Side-chain changes in a minibinder designed against a bacterial restriction endonuclease domain

The binder covered a target surface made up of a strand rich in tyrosines, a neighbouring short helix and loops bearing acidic side chains. The target was a bacterial restriction endonuclease domain-containing protein, possibly represented by a single domain, and the 91-residue binder faced it mainly with its strands.

Target sequence: MDVPTATQFAICIRSDDPDLLTPRKIYQILPDTSAARSSYLRVVDNEGEDYLYPSQCFIRVEFAPDIERVLLQVP

Starting binder sequence: PPFTAADELRVVLRHLPELRILRQEGPGWAILESDDGRTRVVAQLIGDRFFVHVQRRDPGEPEPRSAVRKGRVKSDAEADAVVRRVLALLQ

All structures and effects were computed rather than measured, with each outcome drawn from a comparison of predicted interface scores. Each trial changed one binder residue in the template, the best design up to that point.

Trial 1 changed R to M at position 72, in the binder's fifth strand, and the ranking stayed about the same. The arginine had formed a salt bridge with target E49, whereas methionine made no lasting contact. The bridge seemed dispensable, perhaps because binder R49 and K70 also paired with that glutamate.

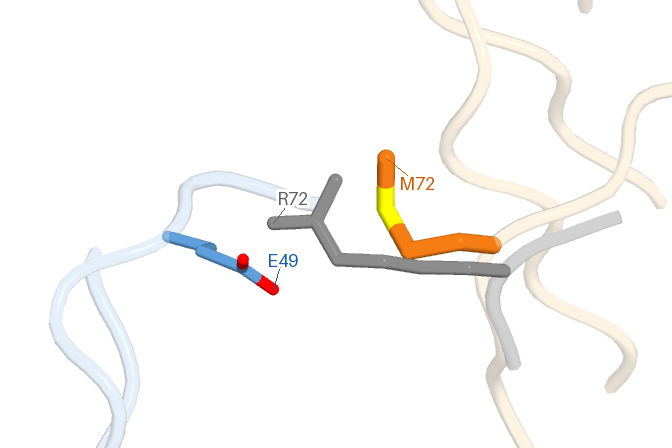
R to M at position 72 is shown with target E49, with the old side chain in gray, the new one in orange and the target in blue. Only one of the repeated predictions is pictured each time, with dashes for its possible hydrogen bonds; the description keeps to bonds found in a majority of the models.

In trial 2, V to R at position 68 ranked worse. This fifth-strand valine had rested against target D16. Although arginine could in principle pair with an aspartate, the variant had no reliably predicted binding mode, so poor accommodation of the longer side chain was only a possible explanation.

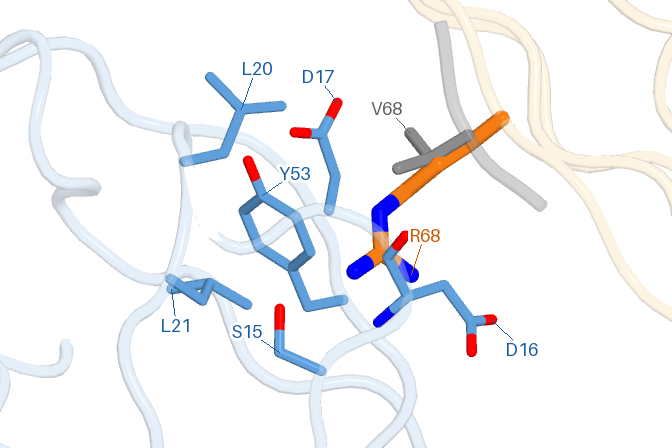
V to R at position 68 is shown with target S15, D16, D17, L20, L21 and Y53.

Trial 3, Q to K at position 44 in the third strand, gave a predicted loss. The glutamine had lain against target Y51 and L52 and hydrogen-bonded to the L52 backbone. With lysine, the binder could not be placed with confidence. A neutral amide, able both to donate and to accept hydrogen bonds, probably suited this largely nonpolar spot better than a charge.

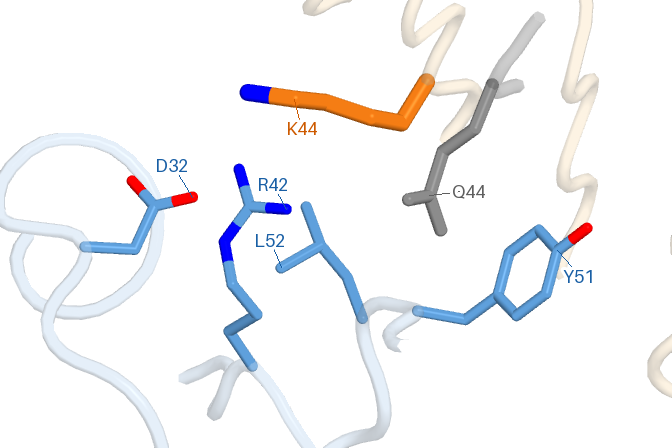
Q to K at position 44 is shown with target D32, R42, Y51 and L52.

Changing A to K at position 67 in trial 4 made no appreciable difference. Both residues only grazed target D16 from the fifth strand, and the added positive charge found no partner on the target.

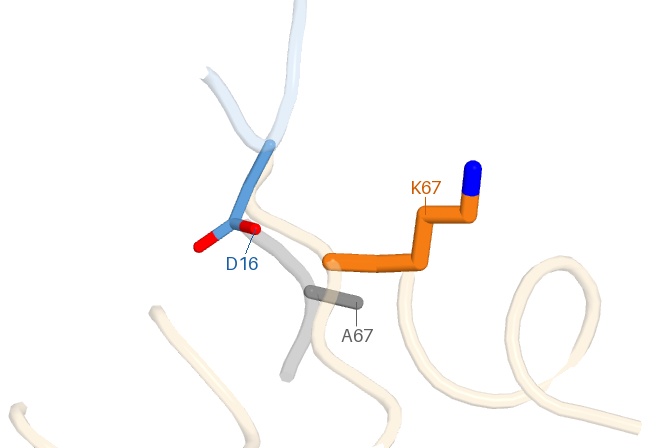
A to K at position 67 is shown with target D16.

In trial 5, F to I at position 51 was inferior by the score. The phenylalanine, in the fourth strand, had nestled against target Y51 and Y53. The isoleucine variant's placement was uncertain, but a shorter, branched side chain would plausibly cover those rings less well.

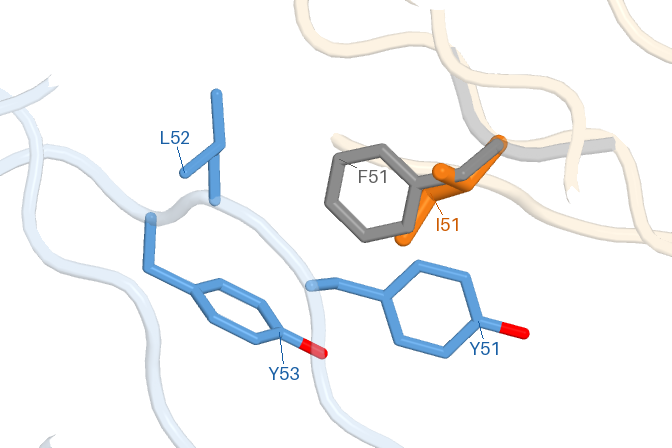
F to I at position 51 is shown with target Y51, L52 and Y53.

Trial 6 changed R to I at position 72 and ranked level with the template. Like methionine, isoleucine gave up the salt bridge to target E49 without replacing it, again suggesting that this bridge contributed little.

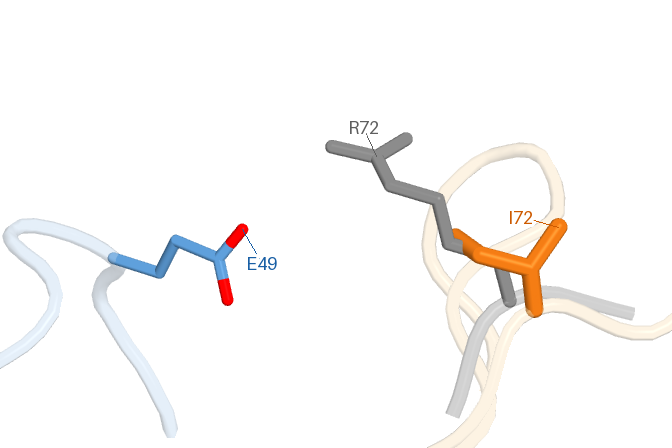
R to I at position 72 is shown with target E49.

F to Y at position 51, in trial 7, was expected to reduce affinity. Tyrosine retained the ring that had met target Y51 and Y53, yet no dependable arrangement of the complex emerged. Its hydroxyl may have lacked room or a hydrogen-bonding partner.

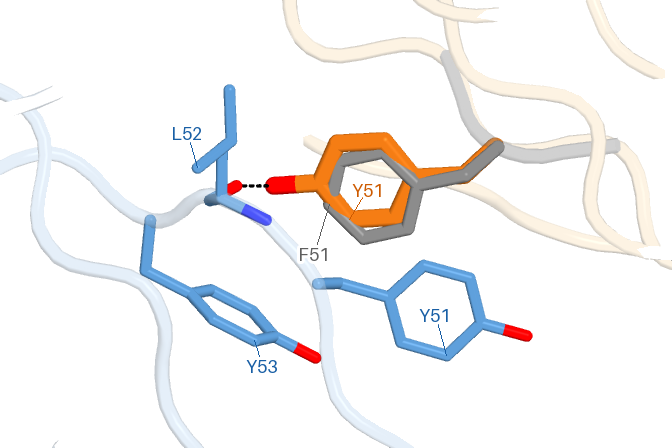
F to Y at position 51 is shown with target Y51, L52 and Y53.

Trial 8 changed R to N at position 23, in the first strand, and ranked better. Arginine had hydrogen-bonded to S38 in the target helix. Asparagine kept that link and also bonded to the backbone of target S34, suggesting that a short amide fitted the helix more closely. This design became the template.

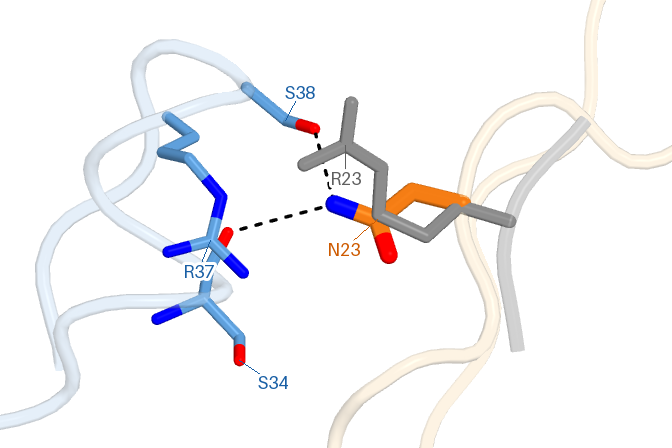
R to N at position 23 is shown with target S34, R37 and S38.

In trial 9, R to M at position 40 produced a large predicted loss. The third-strand arginine had hydrogen-bonded to the backbone of target S38 while lying against target Y40. Methionine preserved only the packing, and binder W29 lost touch with target A35. The backbone bond, which methionine's side chain could not supply, probably helped anchor the binder to the helix.

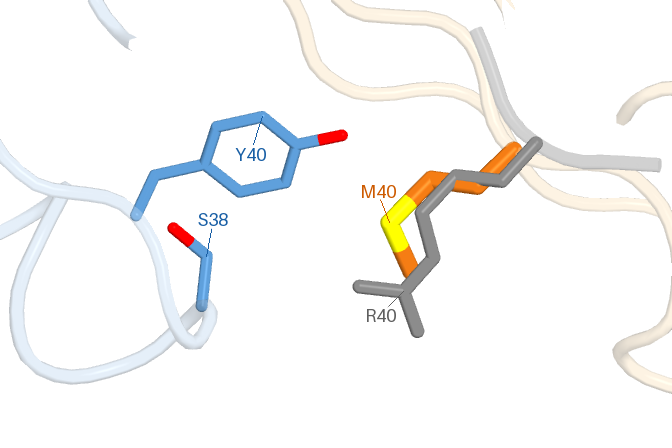
R to M at position 40 is shown with target S38 and Y40.

Trial 10, I to M at position 31 in the second strand, ranked worse. Isoleucine had leaned on target Y40, and methionine reached target S38 as well. However, binder N23 lost its bond to the target S34 backbone, and binder R40 no longer lay against target Y40. The longer side chain appeared to disturb its neighbours.

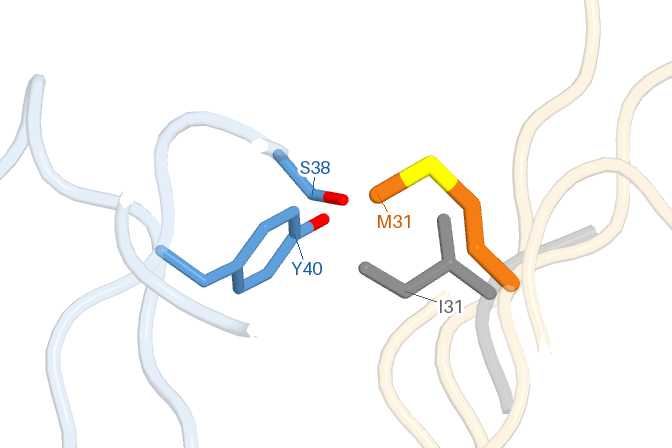
I to M at position 31 is shown with target S38 and Y40.

N to D at position 23 was inferior by the score in trial 11. Aspartate has a similar shape but lacks the amide's hydrogen-bond donor, which likely explained the loss of the bonds to target S34 and S38. Binder E25 gained a hydrogen bond to target S34, but binder W29 and V68 parted from target A35 and L20, respectively.

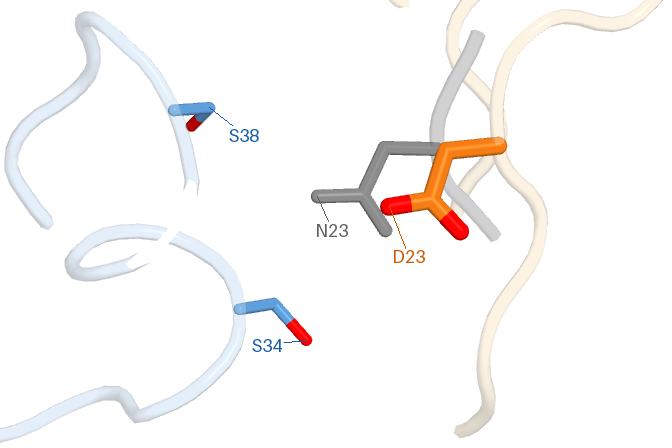
N to D at position 23 is shown with target S34 and S38.

Trial 12 changed N to S at position 23, with a predicted loss. Serine scarcely reached target S38 and made neither of the asparagine's hydrogen bonds, presumably because it was too short. Binder R40 also exchanged its packing against target Y40 for a hydrogen bond.

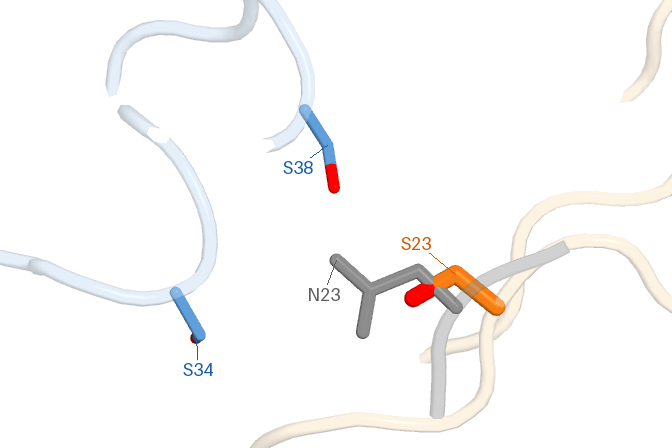
N to S at position 23 is shown with target S34 and S38.

In trial 13, R to L at position 57 left the ranking essentially unchanged. Neither side chain engaged the target consistently from this binder loop, so removing the charge apparently mattered little.

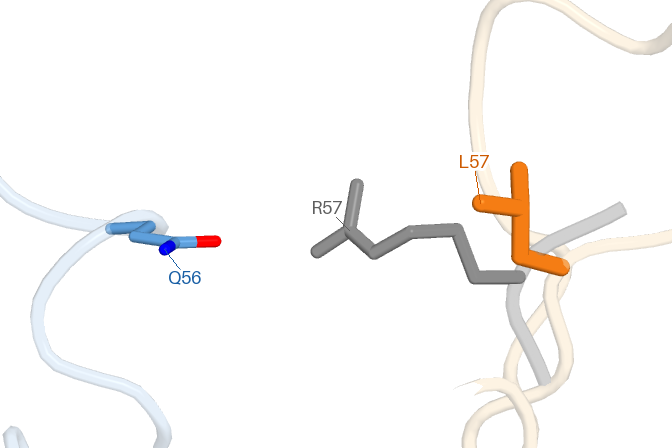
R to L at position 57 is shown with target Q56.

Trial 14, I to K at position 46 in the third strand, was expected to enhance affinity. Isoleucine had simply rested on target Y51. Lysine kept this contact and added a salt bridge to target D50 and a hydrogen bond to its backbone. These seemed to outweigh the nearby positive charge of target R42 and the loss of binder R49's hydrogen bond to target Y51 and binder K70's contact with target L20. The new template carried N23 and K46.

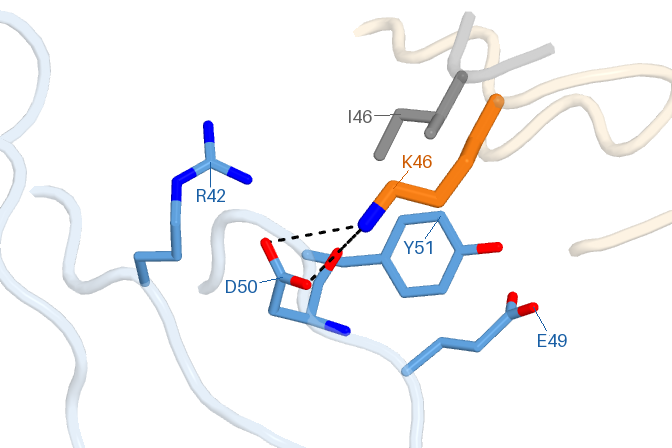
I to K at position 46 is shown with target R42, E49, D50 and Y51.

Changing F to L at position 51 in trial 15 ranked worse. Leucine still met target Y51 but no longer touched target Y53, and binder N23 lost its bond to the target S34 backbone. Taken with the isoleucine and tyrosine results, this suggested that the site preferred a flat ring without a polar tip.

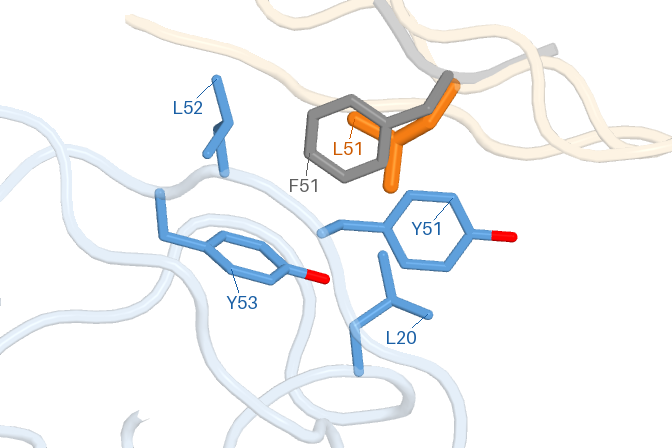
F to L at position 51 is shown with target L20, Y51, L52 and Y53.

In trial 16, H to Y at position 53 was superior by the score. The fourth-strand histidine had hydrogen-bonded to target D16 and touched target P54. Tyrosine did both and also lay against target D16 and Y53, while binder Q55 came into contact with target P54. The larger ring probably filled the space better without sacrificing the polar link, and the change was retained.

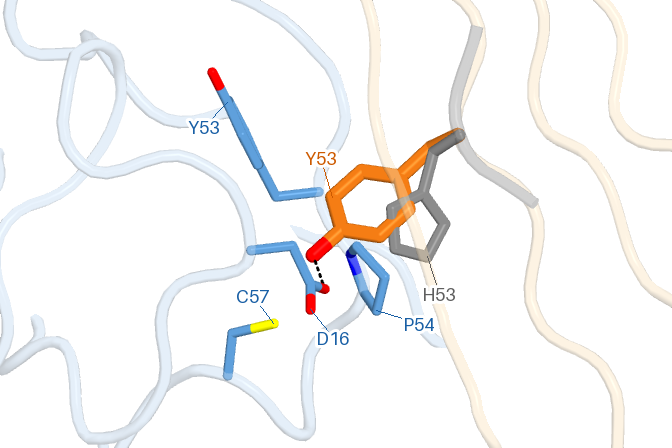
H to Y at position 53 is shown with target D16, Y53, P54 and C57.

The best design overall combined R to N at position 23, I to K at position 46 and H to Y at position 53. It ranked far better than the starting design, and its interface was predicted with confidence.

Final binder sequence: PPFTAADELRVVLRHLPELRILNQEGPGWAILESDDGRTRVVAQLKGDRFFVYVQRRDPGEPEPRSAVRKGRVKSDAEADAVVRRVLALLQ

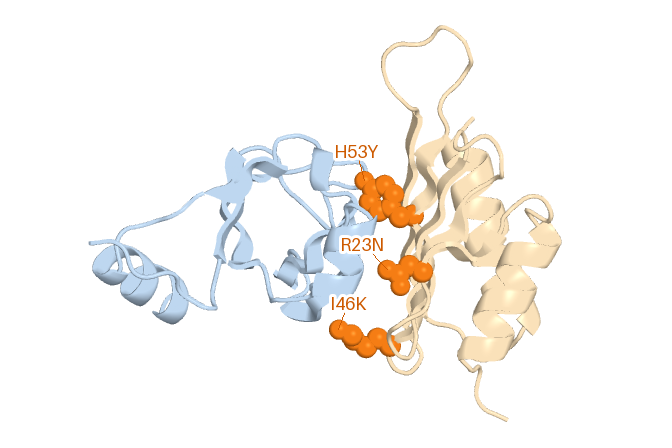
The whole final complex is shown with the target in pale blue, the binder in pale orange and the side chains that differ from the start as orange spheres.

Against the target's tyrosine-rich strand, the predictions favored phenylalanine at binder position 51, a neutral amide at 44 bonded to the target L52 backbone, and a lysine at 46 that both packed on target Y51 and reached target D50. Along the helix, they favored hydrogen-bond donors of suitable length, asparagine at 23 and arginine at 40, beside a compact isoleucine at 31. Near target D16, they favored tyrosine at 53 and valine at 68. Binder W29, V42 and K70 also contacted the target but were not varied.

Binder positions 57, 67 and 72 tolerated the changes tried. The predictions argued against an acidic or shorter residue at 23, methionine at 31, a positive charge at 44 or 68, and an aliphatic or hydroxyl-bearing side chain at 51. Above all, they disfavored giving up the arginine at 40 that bonded to the target's backbone.